A binder for this site on a DNA-binding protein from Chloroflexota faced a surface of mixed chemistry. Its helices set greasy leucines among charged glutamates and arginines, next to the loop that ends the chain. Covering the leucines meant approaching charged groups that are costly to strip of water.

The target, possibly one domain of the full protein, had the sequence: MNKNADPLAWATLAEEDYLLARLALSQEKPLQYGVCFHAQQCAEKYLKAILALQGKAFPKTHDLLALSDLCQQSGVIVPISADRLDRLSAYAVQVRYPGEEPTLEETQDAIEIAQATRRFVREFVGLY

The starting binder was a nanobody: EVQLVESGGGTVQPGGSLRLSCEVSGTGIIILIKGWDRQAPGKQRELVATIFNSGRTAYADSVKGRFAISRDKDKNTVYLEMNNLKPEDTAVYYCDVFYYDRRRRALLNSWGQGTQVTVSS

Predicted complex (target, then binder):
């Protein structure tokens, strides 16, 4: 396995994105797209930590549902619904059209989905 | 198990400076991320500063330009330099670490008992 397949490296990068999402949310004028971006990165990297732990190869992708499907193929059911994962992926789109910025409600939803993913993966690592 | 010992707190006047220290120890652990949180009376605990495994740092807006997080070469001690202190910085400051425990095979956070910082005239 190369360094990019190290479960601890992926979990560390995921936790860094979680902390950055929290800092972006705590700003006087919250950077709502920044929160959503880092929340998506947090979830993505935690799912990649599972794949690395299971020894499963994965593509370079930001598609959370695709990563969740790969986890399932490796024998790990991620208890985050397809709808929630697709929403988080959509919130984090880097290029935005005018009037399509995340709302405060969508921003809170994004961080909650990342938190749920984070809790699951951290518990899974302890069971493996 | 991980053990964290915070020190360096105290009472200072507005505009003053303090340097907090946290010594992290334990067997069978891998320290991954270090940081400082704080909690003022009646308020929620908030992230103040973090130093990532790469050495990159990130700060809450309320402390940018005034606080600096650093670590020593062996990465077992983390510091928080606090300058131009304000009454709103009054809080208990906690050293927080994200780590892997090899024996438990678990990703965990731990923090110490905290060190009080009081800014008053």

Both chains were numbered sequentially, without an antibody numbering scheme. All structures were predicted, and the effect of each mutation was likewise computed rather than measured. Each step was compared with its parent, the best design up to that point.

At the outset, the nanobody's three binding loops, CDR1 to CDR3, all touched the target. Its framework also took part, with Leu47 against target Leu19 and Leu23, and Asp61 against target Gln27.

## Step 1: One mutation in each loop

I33N+F52Y+R105K was predicted to impair binding severely, and no reliable complex emerged. In the parent, binder Ile33 lay across target Thr12, Glu15, Glu16 and Leu19, Phe52 rested on Glu16 and Leu20, and Arg105 hydrogen-bonded to the backbone of Gly126 and Tyr128. Placing polar groups against the leucines may have been costly, although no single mutation could be blamed.

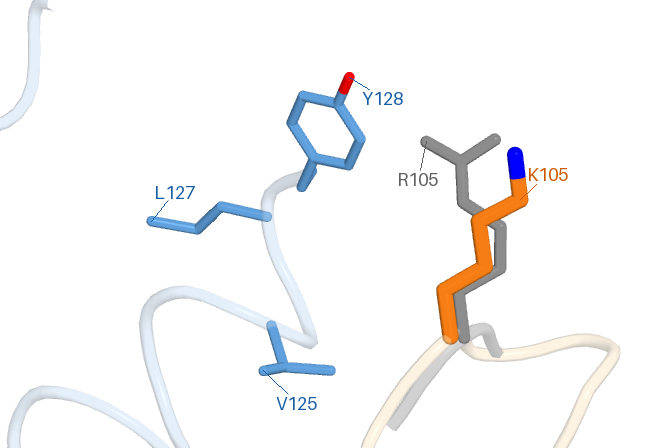
R105K laid onto the parent's pose near target Val125, Leu127 and Tyr128, with the old side chain gray, the new one orange and target residues blue. These views use one predicted model apiece and draw its polar contacts as dashes; the text goes by what most predictions agree on, which may be fewer bonds.

## Step 2: Nonpolar exchanges

With L32I+Y59F+F98M+L107I, computed binding fell sharply and the pose became uncertain. Binder Leu32 and Tyr59 had only grazed the target, whereas in CDR3, Phe98 had pressed on target Glu15 and Arg122, and Leu107 on Arg122 and Val125. Every replacement was hydrophobic, suggesting that shape mattered as well as greasiness.

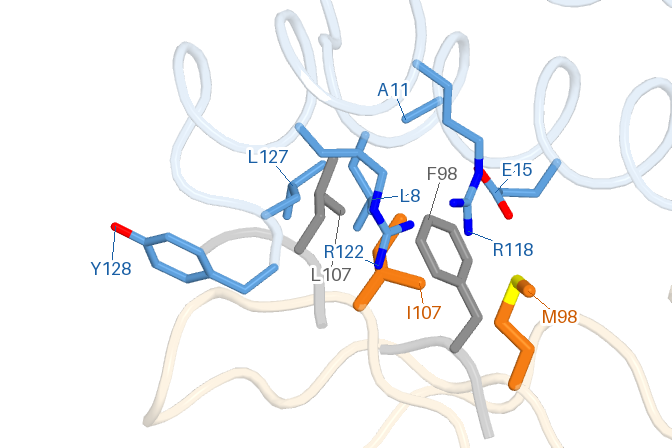
L107I and F98M among target Leu8, Glu15, Arg122 and Leu127.

## Step 3: Positions 28 and 53

G28N+N53D came out ahead in the prediction and became the parent. Binder position 28, in CDR1, made no lasting contact before or after. In CDR2, Asp53 kept the backbone hydrogen bond that Asn53 had made to target Glu16, a bond that needs no particular side chain. These contacts did not explain the gain.

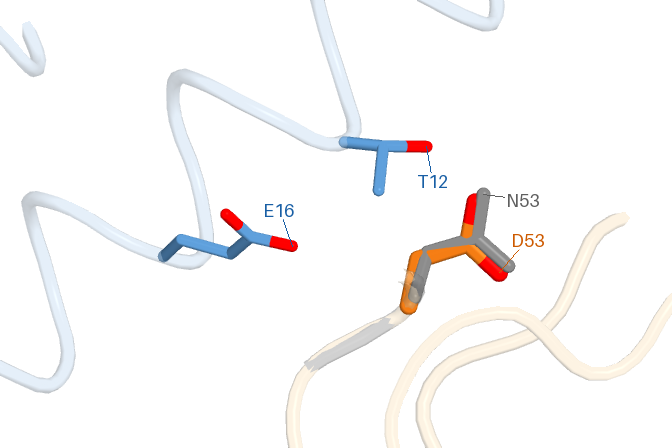
N53D beside target Thr12 and Glu16.

## Step 4: Smaller side chains in all three loops

L32V+D53G+F98N+R105H was strongly disfavored by the calculation, which found no dependable pose. In the parent, binder Leu32 had settled against target Leu8, Asp53 bonded to Glu16, and Arg105 held Tyr128. Shortening Leu32 and trading the Phe98 ring for an amide probably removed nonpolar surface, while glycine may have loosened CDR2.

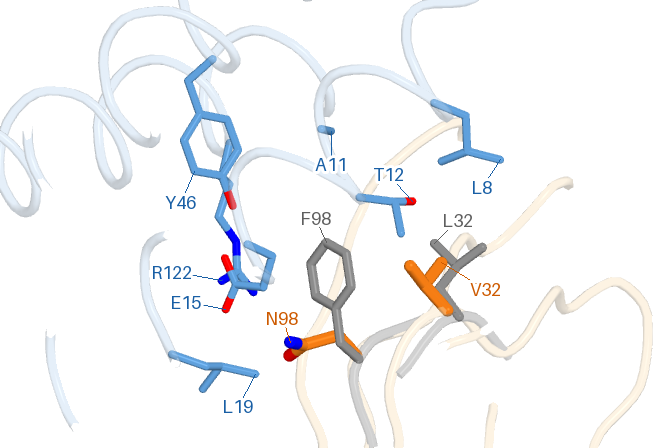
F98N and L32V laid onto the parent's pose near target Leu8, Thr12, Glu15 and Arg122.

## Step 5: Serine and glycines in CDR3

R102S+L107G+L108G was predicted to improve binding and was carried forward. Binder Leu107 had leaned on target Arg122 and Val125; Gly107 instead formed backbone-to-backbone hydrogen bonds with Gly126 and Tyr128. Position 108 remained marginal, and position 102 stayed clear of the target.

Elsewhere, binder Phe98 left target Arg122 and gained Thr12 and Leu127, while Arg105 lost its bond to Tyr128. Glycines lack side chains and bend readily, so they plausibly let the loop lie closer to the target's tail, though the mutations were not tested separately.

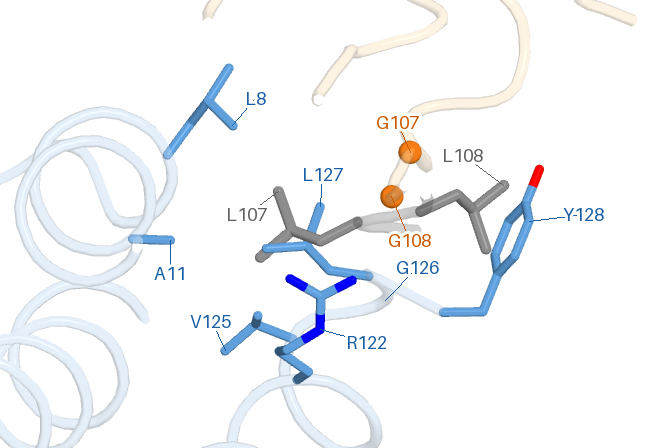
L107G and L108G beside target Arg122, Val125, Gly126, Leu127 and Tyr128.

## Step 6: Charges in place of rings

A58V+Y59T+F98K+Y100D left the nanobody far less likely to bind, by the model, and without a credible pose. Binder Ala58 and Tyr59 had merely brushed the target from CDR2, but Phe98 had covered target Thr12, Glu15 and Leu127, and Tyr100 had covered Leu8. Lysine might have paired with Glu15, yet bringing charges against leucines probably carried a larger penalty.

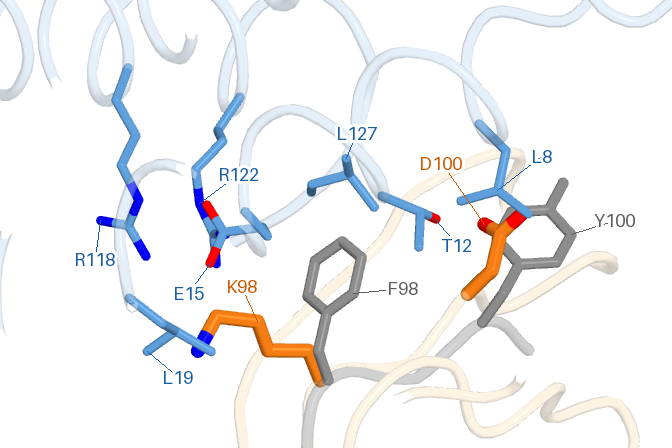
F98K and Y100D laid onto the parent's pose near target Leu8, Thr12, Glu15 and Leu127.

## Step 7: Neighbors in CDR1

L32T+I33L came out far behind in the prediction. Binder Thr32 gave up the contact with target Leu8 and only skimmed Thr12. Leu33 retained Glu15 and Glu16 but lost Thr12, and the bond from binder Asp53 to Glu16 disappeared. Leucine branches farther from the backbone than isoleucine, and this difference, with the shorter residue next door, may have unseated the loop.

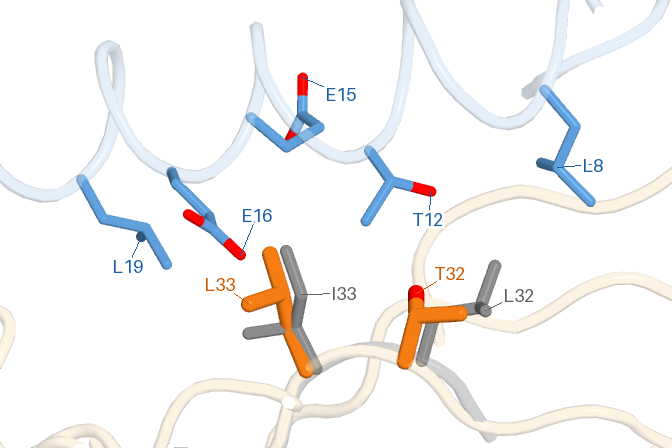
I33L and L32T facing target Leu8, Thr12, Glu15 and Glu16.

## Step 8: Conservative changes in CDR1 and CDR3

Computed binding dropped steeply with L32I+F98L+Y100F. Binder Ile32 met target Thr12 instead of Leu8, and Leu98 kept Glu15 but no longer reached Thr12 or Leu127. Phe100 sat on Leu8 as tyrosine had. The contact changes thus pointed to positions 32 and 98, where leucine seemed unable to span the surface that the ring had covered.

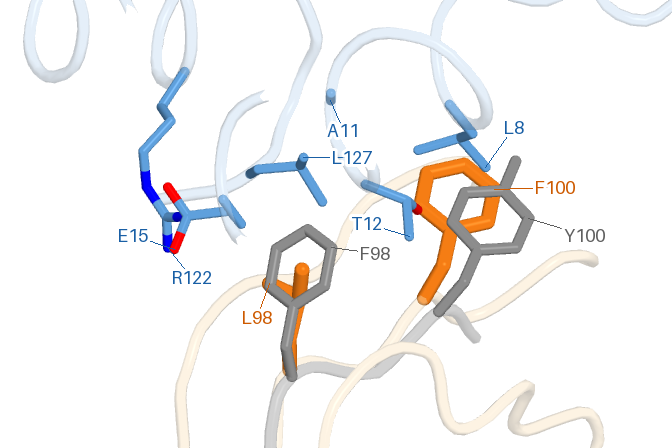
F98L and Y100F near target Leu8, Thr12, Glu15 and Leu127.

## Step 9: Basic residues and position 106

The calculation favored K34L+R103S+R105Q+A106S, which became the new parent. Binder positions 34, 103 and 105 had no persistent target contact in either design. Ala106 had lightly touched target Gly126 and Tyr128, and Ser106 touched only Gly126. Shedding positive charge near a site containing arginines, or altering loop shape, might have helped, but the contacts offered no explanation.

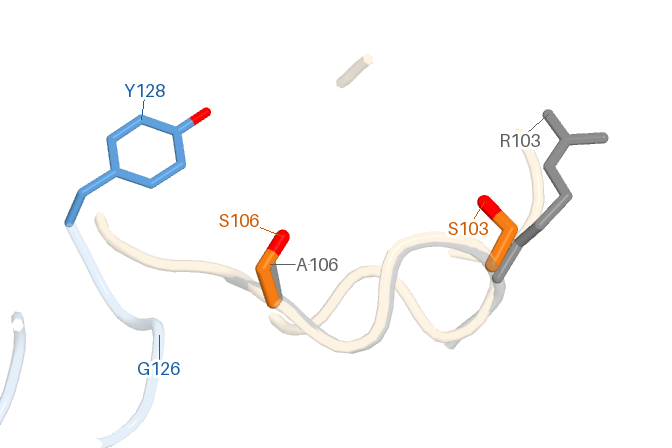
A106S and R103S near target Gly126 and Tyr128.

## Step 10: Lysine and histidine in CDR3

F98K+S106H was predicted to weaken binding greatly, leaving no trustworthy pose. Binder Ser106 had scarcely touched target Gly126, whereas Phe98 bridged a helix and the tail through Thr12, Glu15 and Leu127. As in step 6, a flexible cation seemed a poor substitute for a flat ring, although the bulkier His106 may have contributed.

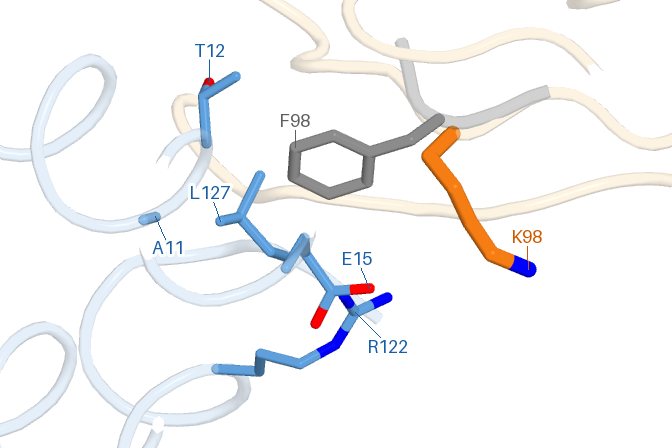
F98K laid onto the parent's pose among target Thr12, Glu15, Arg122 and Leu127.

## Step 11: Polar residues across the loops

The model rated I33H+Y59R+Y100N+S106D much less likely to bind and could not place it with confidence. Binder Tyr59 and Ser106 had been peripheral. Ile33, however, had reached from target Thr12 to Leu19, and Tyr100 had lain on Leu8, so the more polar histidine and asparagine probably suited those surfaces poorly.

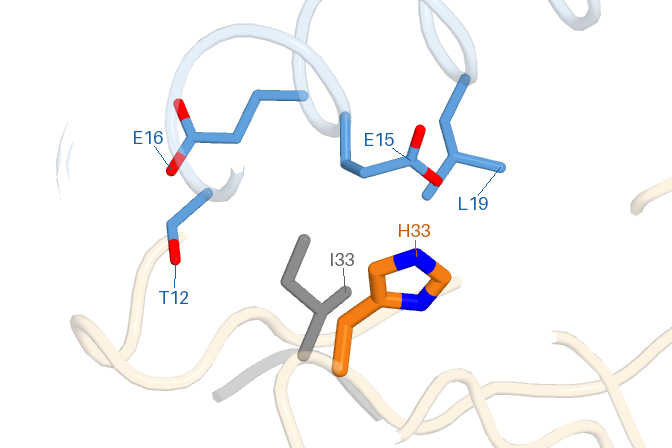
I33H against target Thr12, Glu15, Glu16 and Leu19.

## Step 12: Positions 106 and 107

S106T+G107Y was heavily disfavored by the calculation, despite making new contacts. Binder Thr106 hydrogen-bonded to the backbone of target Gly126 and rested against it and Tyr128, while Tyr107 reached Leu8, Ala11 and Val125. In exchange, the backbone bonds of Gly107 vanished, binder Ile33 and Phe98 both lost target Thr12, and Asp53 lost Glu16. The added bulk appeared to lever the nanobody off its seat on the helix.

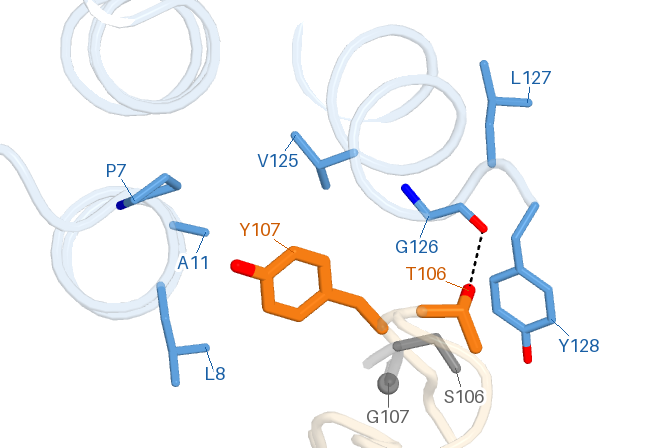
G107Y and S106T among target Leu8, Ala11, Val125, Gly126 and Tyr128.

## Step 13: CDR2 together with position 32

L32V+T50V+F52M+A58S came out behind in the prediction, though by less than the earlier losses. Binder Met52 kept the ring's contacts with target Glu16 and Leu20 and added Leu19, while positions 50 and 58 stayed marginal. Val32 moved from target Leu8 to Thr12, and binder Ile33 lost Thr12, Glu15 and Glu16. New hydrogen bonds from binder Tyr100 to Thr12 and the Leu8 backbone apparently did not compensate. Like threonine and isoleucine before it, valine at position 32 branched close to the backbone and missed Leu8.

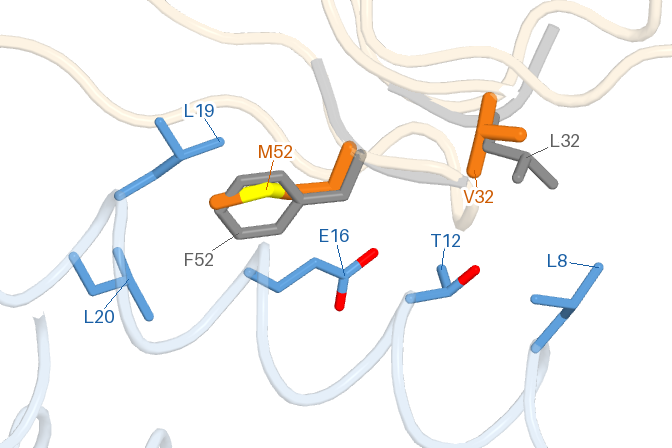
F52M and L32V near target Leu8, Thr12, Glu16, Leu19 and Leu20.

## Step 14: Positions 33, 56, 99 and 107

With I33T+R56E+Y99L+G107Q, computed binding went down markedly and no firm pose remained. Binder Arg56 had only grazed target Leu20, and Tyr99 had made no stable contact. The likelier causes were Thr33, which offered the helix less hydrocarbon, and Gln107, whose side chain could obstruct the backbone pairing with target Gly126 and Tyr128.

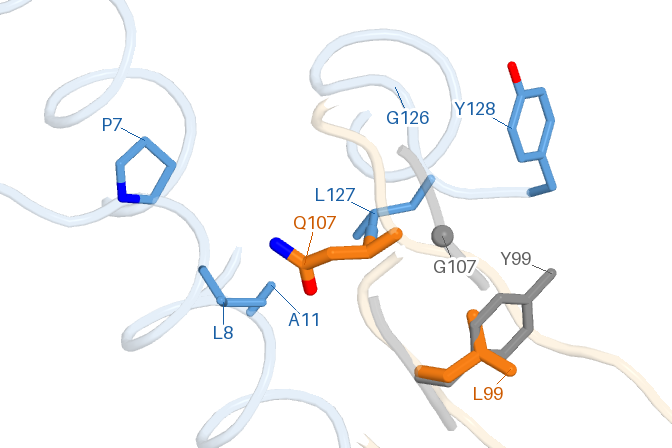
G107Q and Y99L near target Leu8, Ala11, Gly126 and Tyr128.

## Step 15: Moving aromatic groups

F52L+F98Y+G107F was predicted to impair binding substantially, and its placement was unresolved. Binder position 52 lost the ring that had covered target Glu16 and Leu20, and position 98 gained a hydroxyl near Leu127. Phe107 introduced bulk where glycine had approached the target's tail, perhaps repeating the crowding inferred in step 12.

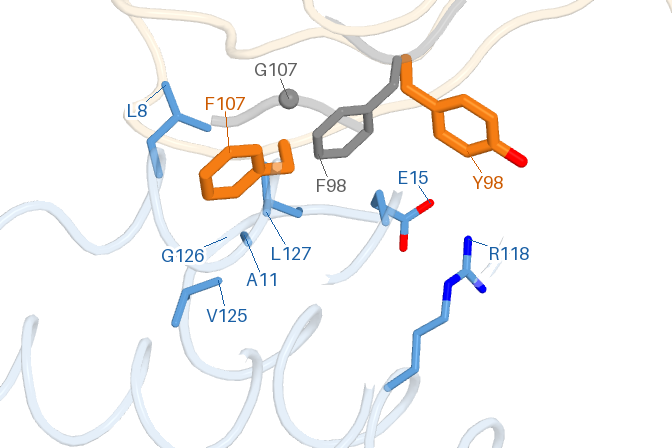
F98Y and G107F laid onto the parent's pose near target Leu8, Glu15, Gly126 and Leu127.

## Step 16: Positions 50, 59 and 98

T50M+Y59N+F98Y fell well behind in the prediction, with no convincing complex. Binder Thr50 and Tyr59 had made only glancing contact with target Leu19 and Leu23, respectively. The recurrence of F98Y suggested that the space by target Thr12, Glu15 and Leu127 could not accommodate a hydroxyl, although crowding by Met50 was also possible.

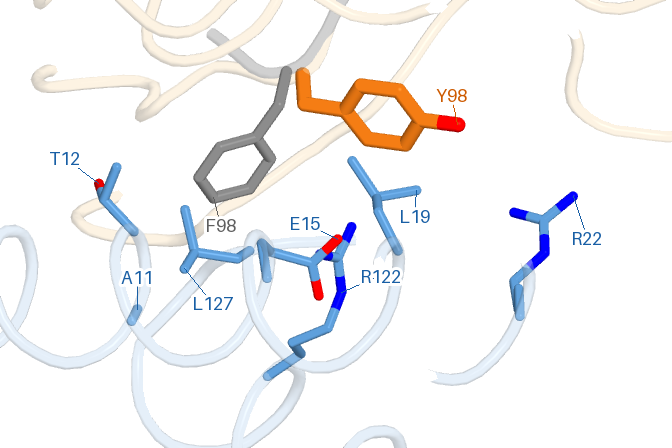
F98Y laid onto the parent's pose among target Thr12, Glu15, Arg122 and Leu127.

## Step 17: CDR2 and the flanks of CDR3

The calculation strongly disfavored T50N+F52L+Y99F+N109T and gave no secure pose. Binder Asn109 had hydrogen-bonded to target Arg122, which the shorter threonine might not reach. Leu52 offered less surface to target Leu20, and Asn50 brought an amide near Leu19. Position 99 had not been in steady contact.

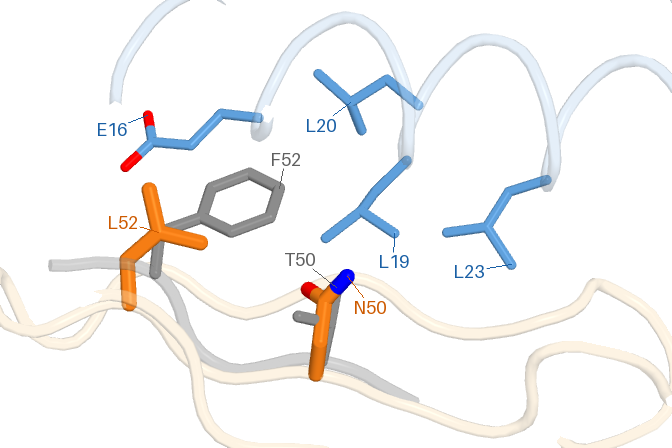
F52L and T50N laid onto the parent's pose near target Glu16, Leu19, Leu20 and Leu23.

## Step 18: Positions 52 and 98

F52M+F98E made the nanobody far less likely to bind, by the model, and the pose was again unreliable. Methionine at binder position 52 had preserved its local contacts in step 13, so suspicion fell on Glu98. It replaced the ring against target Thr12 and Leu127 with a carboxylate that could repel Glu15.

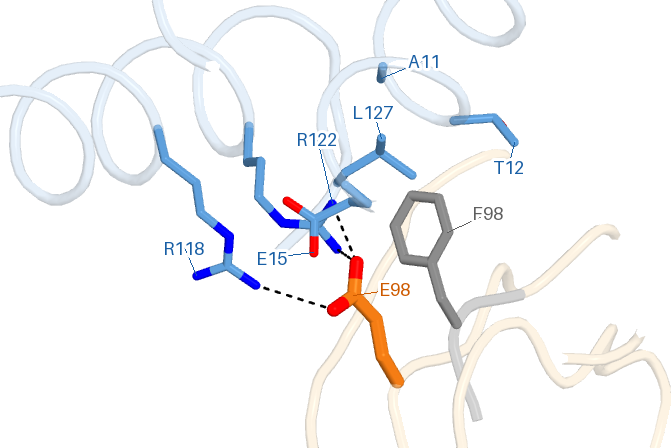
F98E among target Thr12, Glu15, Arg122 and Leu127.

## What the predictions favored

The best design was the parent established in step 9, which carried G28N+K34L+N53D+R102S+R103S+R105Q+A106S+L107G+L108G. It came out far ahead of the starting nanobody in the prediction, with a confidently modelled interface.

Its sequence was: EVQLVESGGGTVQPGGSLRLSCEVSGTNIIILILGWDRQAPGKQRELVATIFDSGRTAYADSVKGRFAISRDKDKNTVYLEMNNLKPEDTAVYYCDVFYYDSSRQSGGNSWGQGTQVTVSS

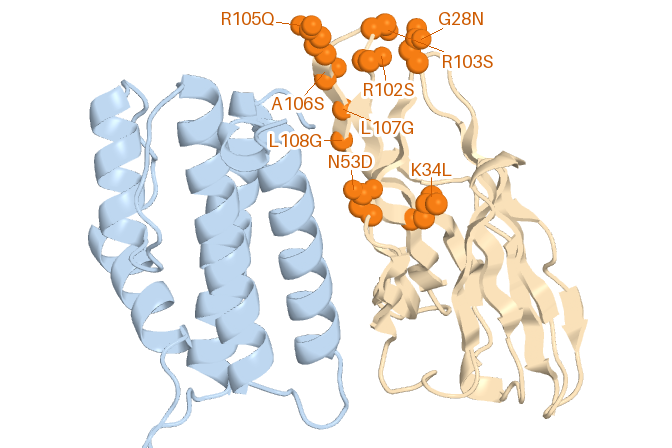
The whole final complex, with the target pale blue, the binder pale orange and the side chains that differ from the start as orange spheres.

The predictions favored nonpolar side chains of particular shapes against the target's helices. Binder Ile33 spanned target Thr12, Glu15, Glu16 and Leu19, Phe98 linked Thr12 and Glu15 to Leu127, and Leu32 and Tyr100 covered Leu8. Binder Phe52 lay on target Glu16 and Leu20, where methionine also kept contact, and framework Leu47, never varied, covered Leu19 and Leu23.

Polar recognition came from the backbone of binder Asp53 to target Glu16, from Asn109 to Arg122, and from the backbone of Gly107 to Gly126 and Tyr128. The favored CDR3 had glycines at 107 and 108 and neutral residues in place of the arginines at 102, 103 and 105.

The calculations argued against any tested replacement of binder Phe98 or Ile33, whether charged, polar or merely reshaped. They also disfavored branching near the backbone at position 32, small polar residues at 100, and a bulky side chain in place of Gly107. Because mutations always came in groups, each of these preferences remained an inference from recurring patterns.